The starting design was a 63-residue minibinder of three helices, which lay against its target, a protein adenylyltransferase, mainly through helix 1 and the C-terminal tail.

Target sequence: MSLYADVLEKRDDILRIAAGHGARTVRLFGSVVRGEETPESDIDLLVEFEPGRNLLDHVALVQDLENLLGRTVDVVTEGGLHWYIRDRIHREAVPL

Starting sequence: DFRRFRRYYREFMRLAREVLEELRETKTPEEILEEILRRYIEYAAESEEGDEAAELAENMIYL

Structure prediction before any mutation:
Amino acid sequence: MSLYADVLEKRDDILRIAAGHGARTVRLFGSVVRGEETPESDIDLLVEFEPGRNLLDHVALVQDLENLLGRTVDVVTEGGLHWYIRDRIHREAVPL
Amino acid sequence: DFRRFRRYYREFMRLAREVLEELRETKTPEEILEEILRRYIEYAAESEEGDEAAELAENMIYL
Repeated sequence: MSLYADVLEKRDDILRIAAGHGARTVRLFGSVVRGEETPESDIDLLVEFEPGRNLLDHVALVQDLENLLGRTVDVVTEGGLHWYIRDRIHREAVPL
Repeated sequence: DFRRFRRYYREFMRLAREVLEELRETKTPEEILEEILRRYIEYAAESEEGDEAAELAENMIYL
């Protein structure tokens, strides 16, 4: 089963965990979306948090998702995107 | 570029996790966030890329 298919299989759980930490949207990007992943690839997510959330909500989300998925998960926020890479990520990101 | 962003992101998140684990039983959320920022700024000051790293930290503390 591809990493992408594995993520989709757990989609409802991912969205539930994200909502529990105040995430409004969750999009997948990076090597998994481009079909370039390896068995050691990370899962890259772009997330928008509701107002009032902070780094601690972000850290907790990452920890819970890593526990669910059994591998490293990088969660990038809209506010944390460098303007230089924002367009690339937005072009390839796919809603969950 | 994106590799540099990813390196800063992972360094920052690693520090954030360490501070949270160290302090969560004794400090308020606000105190923990302040300590994370303080330690990361010190870390960034020792780096030639310190301005870029500090910008990232400010963008990641408050969502």

On helix 1, binder Phe2 and Phe5 met a hydrophobic patch around target Ile85, while binder Arg6, Arg10 and Arg17 paired with acidic side chains. Binder Phe12, Ala16, Leu33 and Ile36 surrounded target Leu55, and the tail ran along target Arg53 and Asn54. All structures and outcomes here reflect a computed view of the interface, not laboratory measurements. Substitutions always refer to the binder.

Round 1 introduced Phe2→Val/Leu33→Phe/Glu52→Asp/Leu63→Val, replacing residues that lay against target Ile85, Leu55, His82 (lightly) and Phe49, respectively. The predicted effect on binding was strongly negative. The variant could not be placed reliably on the target, so no individual substitution could be blamed.

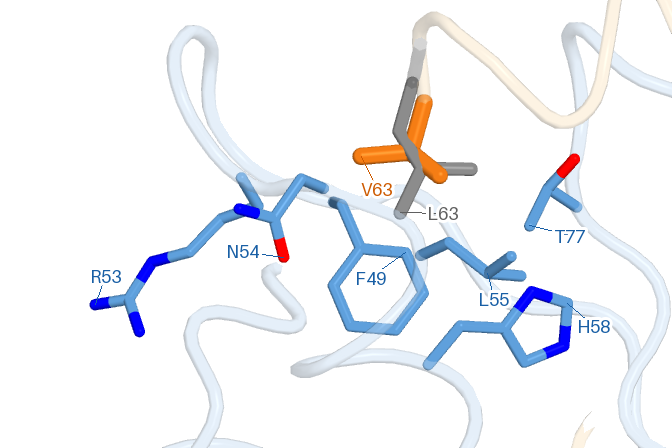
Leu63→Val beside target Phe49, Arg53 and Thr77, with the old side chain gray, the new one orange and target residues blue. Only one of the repeated predictions is pictured each time, with dashes for its possible hydrogen bonds; the text follows the consensus of the predictions, so the two can differ.

Round 2 made Tyr9→Phe in helix 1, where tyrosine had touched target Asp74 and hydrogen-bonded to the Val75 backbone. Computed binding was essentially unaltered. Phenylalanine lost that bond but rested against target His58, Val75 and Val76, suggesting that ring packing could compensate for the hydroxyl.

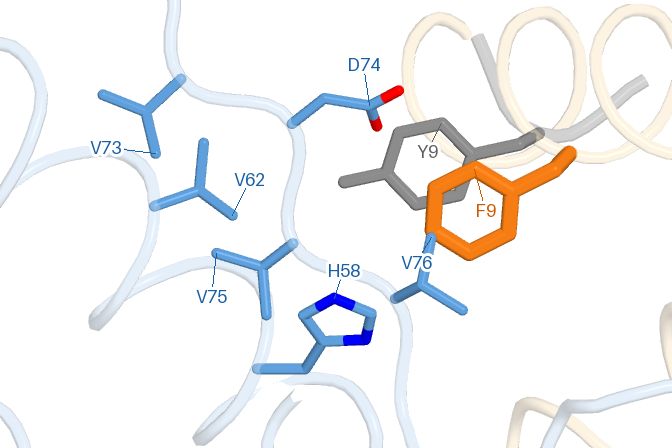
Tyr9→Phe with target His58, Asp74, Val75 and Val76.

Round 3 tested Met13→Glu, at a helix 1 site touching target His58 and Val59. The target was predicted to find this variant a looser partner. Glutamate reached target Val62 but lay near Asp74, probably exchanging favorable hydrophobic contact for charge repulsion.

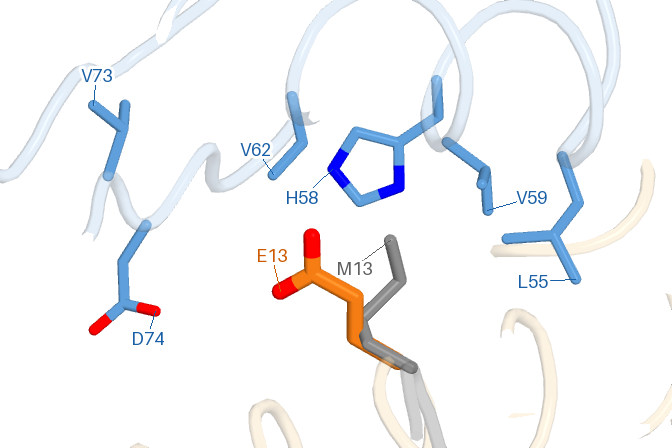
Met13→Glu with target His58, Val59, Val62 and Asp74.

Round 4 combined Tyr9→Ile/Met60→Tyr, replacing the ring at target Val75 and a helix 3 methionine that grazed target Leu55 and His58. The variant was modelled to bind less strongly than the starting design. Binder Tyr60 reached target His58, Thr77 and Gly80, but the isoleucine scarcely met Val75, a loss that may have outweighed the new packing.

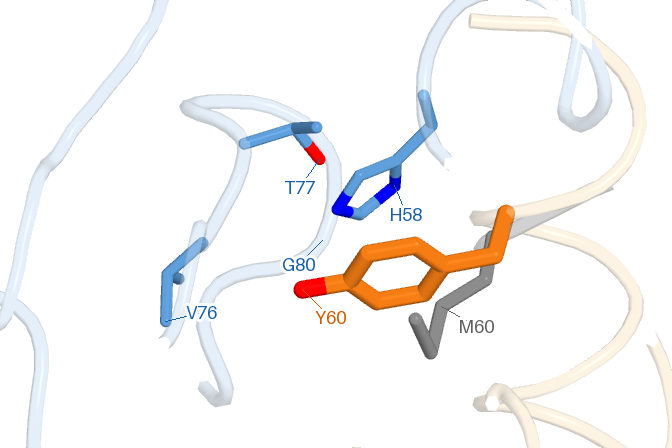
Met60→Tyr with target His58, Val76, Thr77 and Gly80.

In round 5, Phe2→Trp/Arg6→Ile replaced a ring on target Phe29, Ile85 and Ile89 and an arginine paired with target Asp44 and Asp74. The predicted effect was neutral. Tryptophan kept the same partners, and isoleucine touched target Asp74 without salt bridges. Either those bridges were dispensable or the larger ring offset their loss.

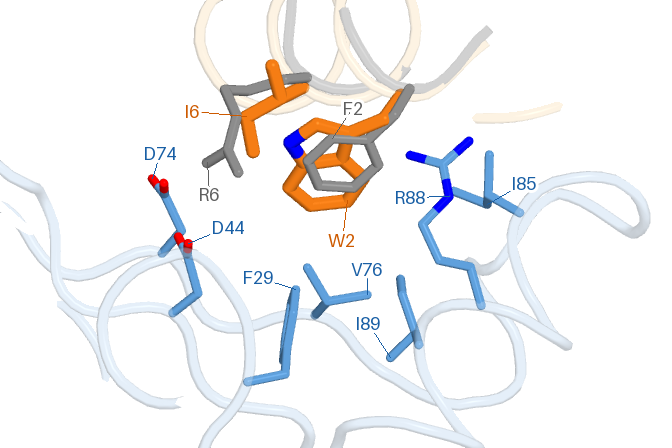
Phe2→Trp/Arg6→Ile with target Phe29, Asp44, Asp74 and Ile85.

Round 6 made Phe5→Tyr/Tyr9→Ala/Leu33→Glu/Met60→Arg. The first two sites had met the target strand at Asp74 to Val76, and the others lay by target Leu55. Computed binding was weaker. The binder shifted, its Ala9 and Arg60 made little contact, and its Ile61 lost a backbone hydrogen bond to target Leu55. Losing the ring and placing charge beside that leucine may both have contributed.

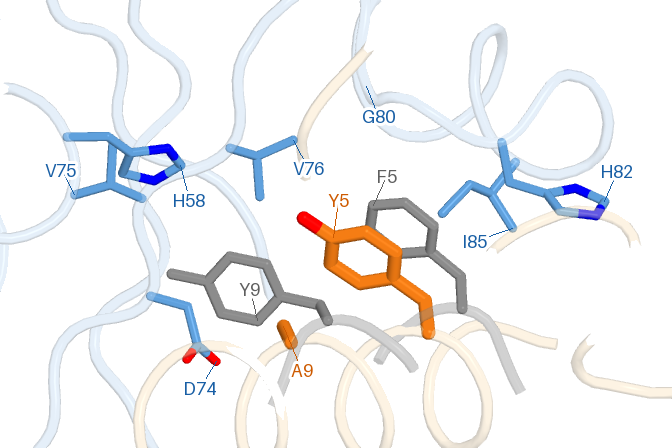
Phe5→Tyr/Tyr9→Ala with target Asp74, Val75, Val76 and Ile85.

Round 7 placed Met13→Ile at the contact with target His58 and Val59. The target was expected to find this an about equally tight partner. Isoleucine retained only the histidine contact, yet appeared tolerated where glutamate was not, probably because it was nonpolar.

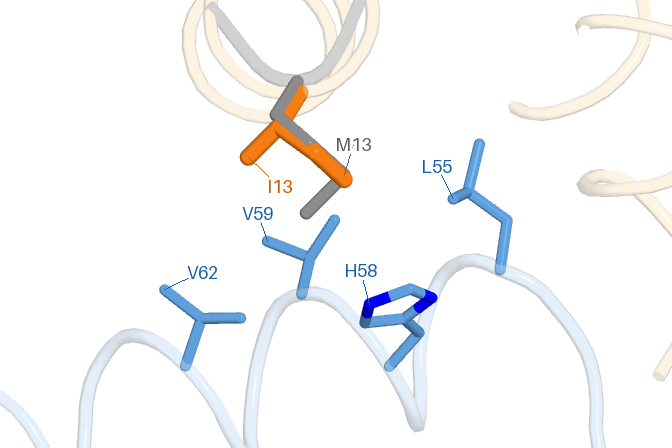
Met13→Ile with target Leu55, His58, Val59 and Val62.

Round 8 paired Tyr9→His/Leu63→Phe. Tyrosine had bonded to target Val75, and the terminal leucine had lain among target Phe49, Arg53, Asn54 and Thr77. The variant was predicted to bind far more strongly than the starting design and became the best design so far. Histidine kept the hydrogen bond and touched target Val76, while phenylalanine extended the tail's packing to target Leu55 and His58. Both rings plausibly fitted better, but neither was tested alone.

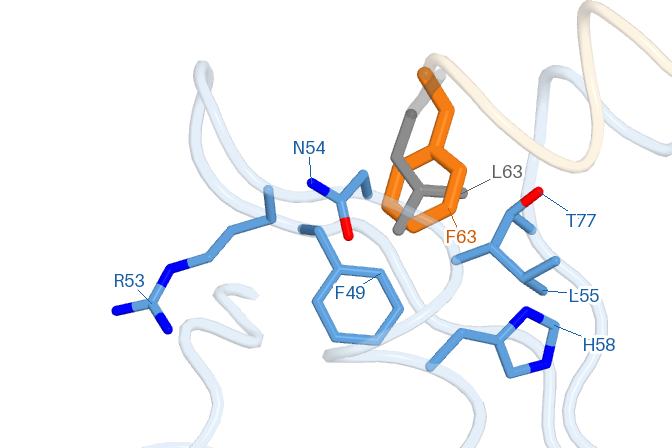
Leu63→Phe with target Phe49, Leu55, His58 and Thr77.

Round 9 applied Phe2→Gln/Phe5→His/Leu20→Ile/Phe63→Asn to that design. The rings had covered the target patches at Ile85 and Phe49, and the leucine had touched target Leu56 and Val59. The predicted effect was negative. Isoleucine kept its partners, while glutamine and asparagine hydrogen-bonded to target Arg88 and Asn54, respectively. These bonds apparently did not repay the lost aromatic packing.

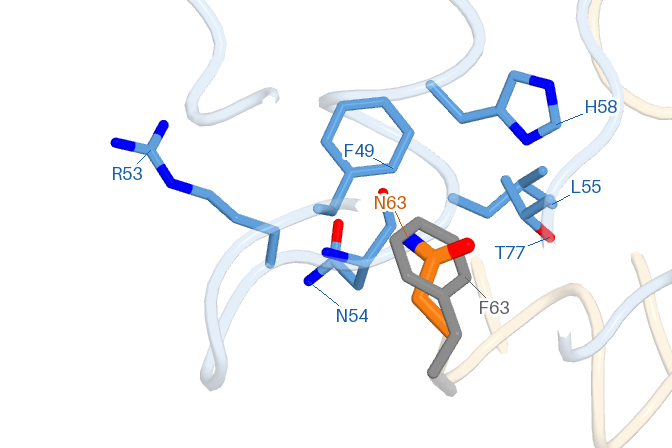
Phe63→Asn with target Phe49, Arg53, Asn54 and Thr77.

In round 10, Ile36→Val/Phe63→Val shortened a helix 2 residue on target Leu55 and the terminal residue on target Phe49. Computed binding was about the same, and neither substitution was kept. The valines preserved most of the packing, and the terminal one formed a backbone hydrogen bond with target Gly79, suggesting that a smaller hydrophobic residue could serve there.

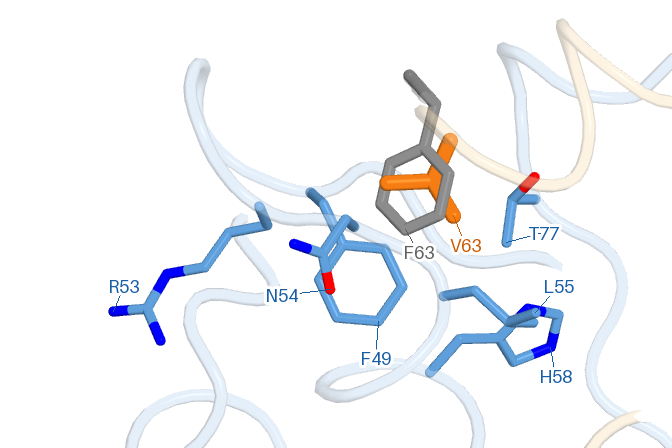
Phe63→Val with target Phe49, Leu55, His58 and Thr77.

Round 11 tested Arg24→Asp, at a helix 1 site with no persistent target contact. The target was predicted to find this a much looser partner. Aspartate made no stable contact either, and although binder Met13 lost touch with target Leu55, the contacts did not explain so large a drop. Altered charge balance or helix stability remained possible causes.

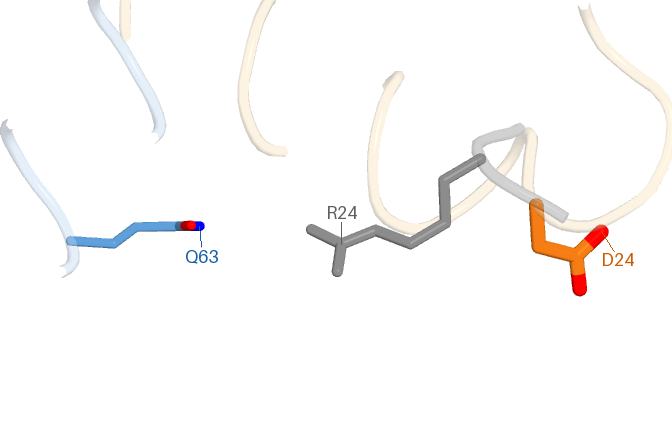
Arg24→Asp with target Gln63.

Round 12 introduced Phe5→Trp/Glu52→Pro/Ala54→Ile/Phe63→Leu. The rings had occupied the target's Ile85 and Phe49 patches, glutamate had bonded to target His82, and alanine had no regular partner. The variant was modelled to bind about as strongly as the best design so far and was not retained. Tryptophan packed broadly and bonded to target Gly80, whereas proline lost the His82 bond and leucine missed target Leu55 and His58. Gains and losses may have cancelled.

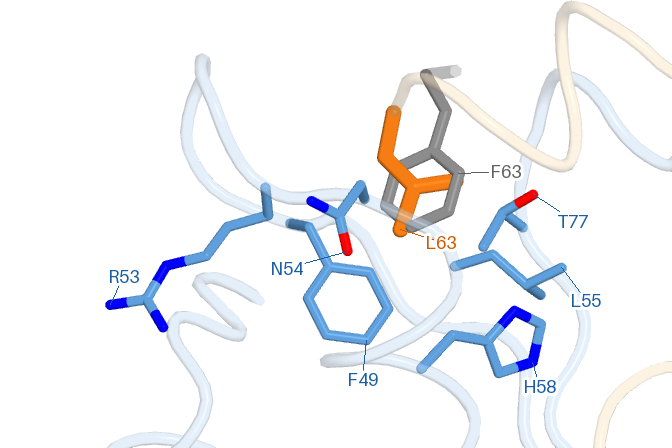
Phe63→Leu with target Phe49, Arg53, Leu55 and His58.

Round 13 made Phe5→Trp alone, where phenylalanine had touched target Val76, Leu81 and Ile85. The predicted effect was positive, and the substitution was carried forward. Tryptophan kept those partners and hydrogen-bonded to the target Gly80 backbone, probably through the indole NH that phenylalanine lacks. Nearby, binder His9 switched its hydrogen bond from target Val75 to Asp74, which lost its salt bridge to binder Arg6.

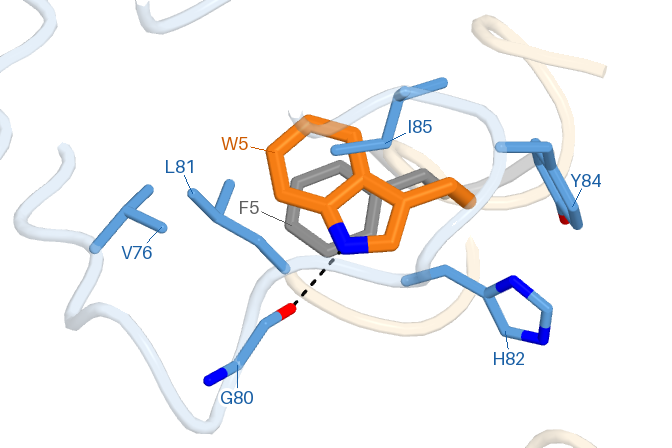
Phe5→Trp with target Val76, Gly80, Leu81 and Ile85.

Round 14 applied Phe2→Glu/Arg6→Asn/Glu52→Asn/Phe63→Lys, at sites whose target partners included Ile89, Asp44, His82 and Phe49, respectively. Computed binding was far weaker. Neither asparagine held a contact, although glutamate paired with target Arg88 and lysine bonded to target His58. The cost of putting charges on hydrophobic patches probably added to that of the lost contacts.

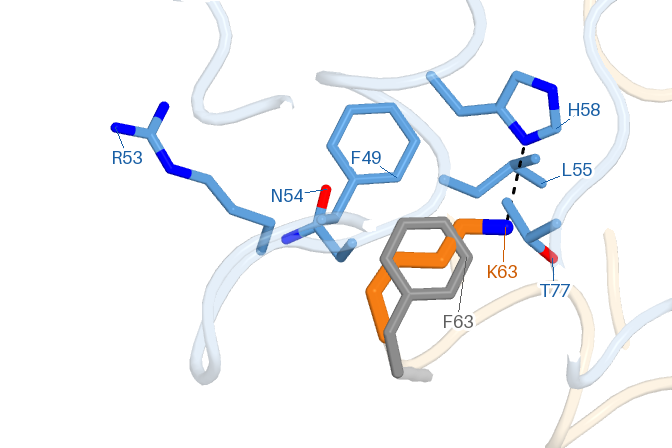
Phe63→Lys with target Phe49, Arg53, His58 and Thr77.

Round 15 tested Ile61→Leu in helix 3, where isoleucine had both touched target Leu55 and bonded to its backbone. The target was expected to find this an essentially unchanged partner, and isoleucine stayed. Leucine lost the packing but kept the bond, and the tail gained backbone bonds to target Gly52 and Arg53. This position seemed to act mainly through its main chain.

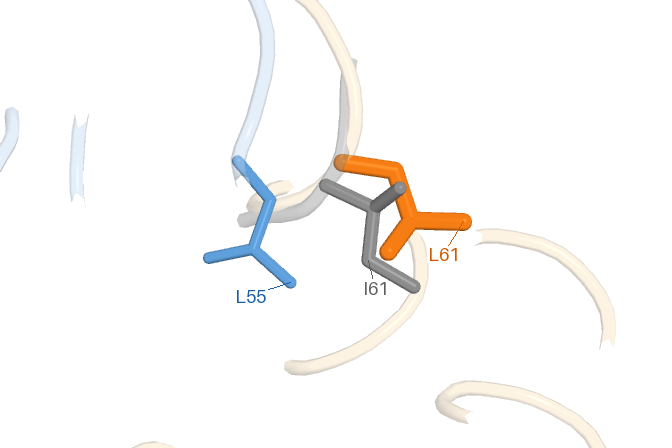
Ile61→Leu with target Leu55.

Round 16 combined Phe2→Glu/Ala16→Ile/Asn59→Asp/Phe63→Asp, replacing residues on target Ile85, Leu55, Gly79 and Phe49, respectively. The variant was predicted to bind far less strongly than the best design so far. No dependable arrangement of the complex emerged, so exchanging aromatic rings for acids was a plausible but unconfirmed cause.

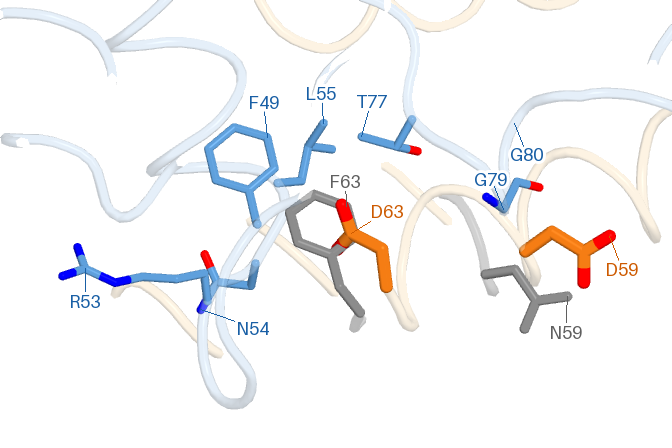
Asn59→Asp/Phe63→Asp, overlaid on the earlier design's pose, with target Phe49, Thr77 and Gly79.

Round 17 made Tyr62→Arg, at a tail position without a lasting target contact. The predicted effect was neutral, and the variant was set aside. Arginine only brushed target Arg53 and Asn54, and small gains and losses elsewhere appeared to balance.

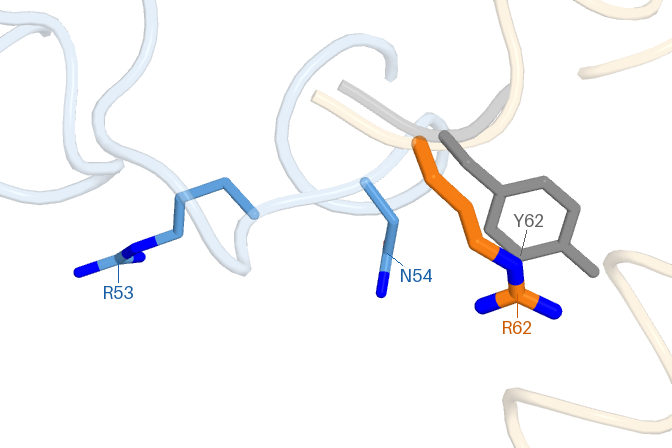
Tyr62→Arg with target Arg53 and Asn54.

Round 18 introduced Asp1→Ser/Arg3→Ala/Glu30→Asp/Tyr62→Arg. Of the old residues, only binder Asp1 had made even light contact, with target Tyr84. Computed binding was tighter, and all four substitutions were carried forward. The serine backbone bonded to target Tyr84, binder Arg6 regained target Asp74, and binder Phe63 formed a backbone bond with target Arg53. Because Tyr62→Arg alone had been neutral, the gain probably required at least one of the others.

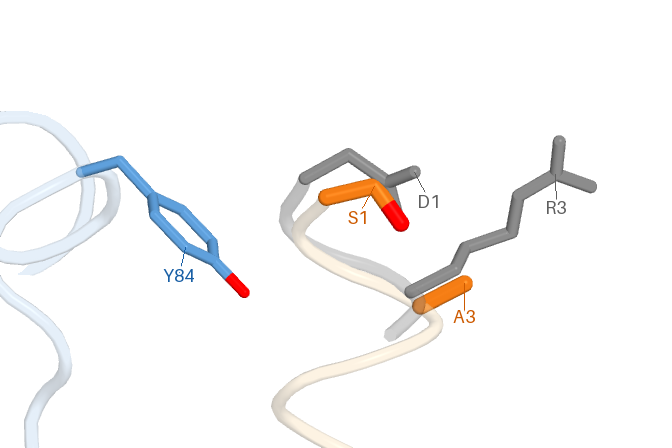
Asp1→Ser/Arg3→Ala with target Tyr84.

Round 19 made Phe2→Val/Trp5→Val/Arg17→Tyr/Glu52→Ile. The rings had covered the target's Ile85 patch, arginine had paired with target Glu66, and glutamate had bonded to target His82. The target was predicted to find this a much looser partner. The valines still touched target Ile85 but missed Val76, Leu81 and Ile89, and the original polar links to target Gly80, Glu66 and His82 disappeared. These losses probably acted together.

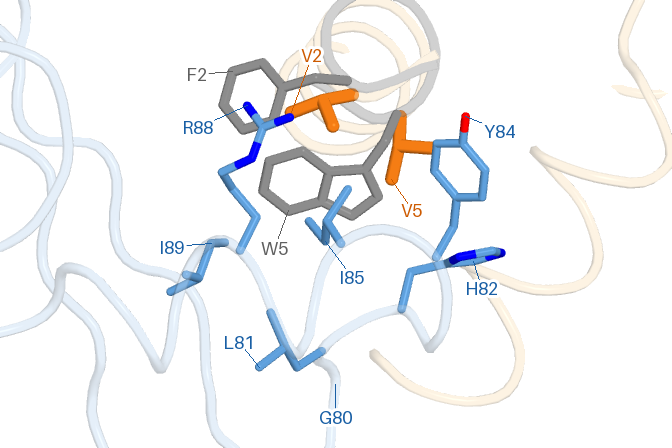
Phe2→Val/Trp5→Val with target Gly80, Leu81, Ile85 and Ile89.

The best design overall came from round 18 and carried Asp1→Ser/Arg3→Ala/Phe5→Trp/Tyr9→His/Glu30→Asp/Tyr62→Arg/Leu63→Phe. Its interface was modelled with confidence, and its predicted binding was far stronger than that of the starting design.

Final sequence: SFARWRRYHREFMRLAREVLEELRETKTPDEILEEILRRYIEYAAESEEGDEAAELAENMIRF

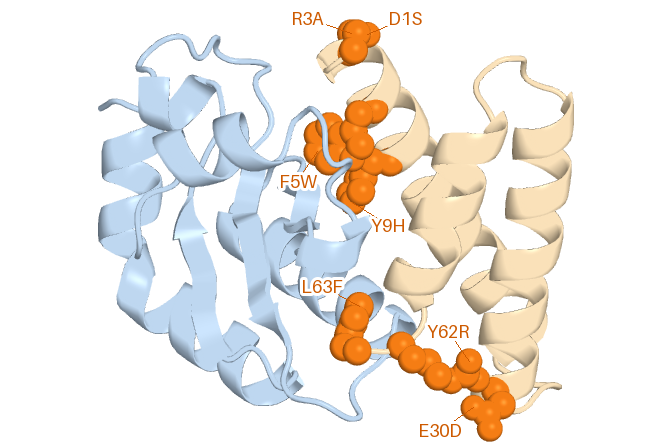
The final complex, with the target pale blue, the binder pale orange and side chains that differ from the start as orange spheres.

Taken together, the predictions favored a binder that covered the target's hydrophobic patches from both ends of its chain. Around target Ile85, they favored aromatic residues at binder positions 2 and 5, especially Trp5, which added a bond to target Gly80 and was the only substitution to help in isolation. Near target Phe49, position 63 suited a hydrophobic residue: phenylalanine in the best design, with valine or leucine tolerated in some combinations. Between these sites, position 9 suited a ring and position 13 a nonpolar side chain.

The favored design also kept nonpolar residues at positions 12, 16, 33 and 36 around target Leu55, backbone bonds from positions 61 and 63, and Glu52 against target His82. Its arginines at 6, 10 and 17 faced target Asp42, Asp44, Asp74 and Glu66, although their individual worth was not established. The predictions disfavored acidic residues at position 13 and, despite its lack of direct contact, position 24. On the less direct evidence of combined substitutions, they also disfavored small or polar replacements at position 2, loss of the ring at 5 or 9, and polar or charged residues at 63, even where these formed new hydrogen bonds or salt bridges.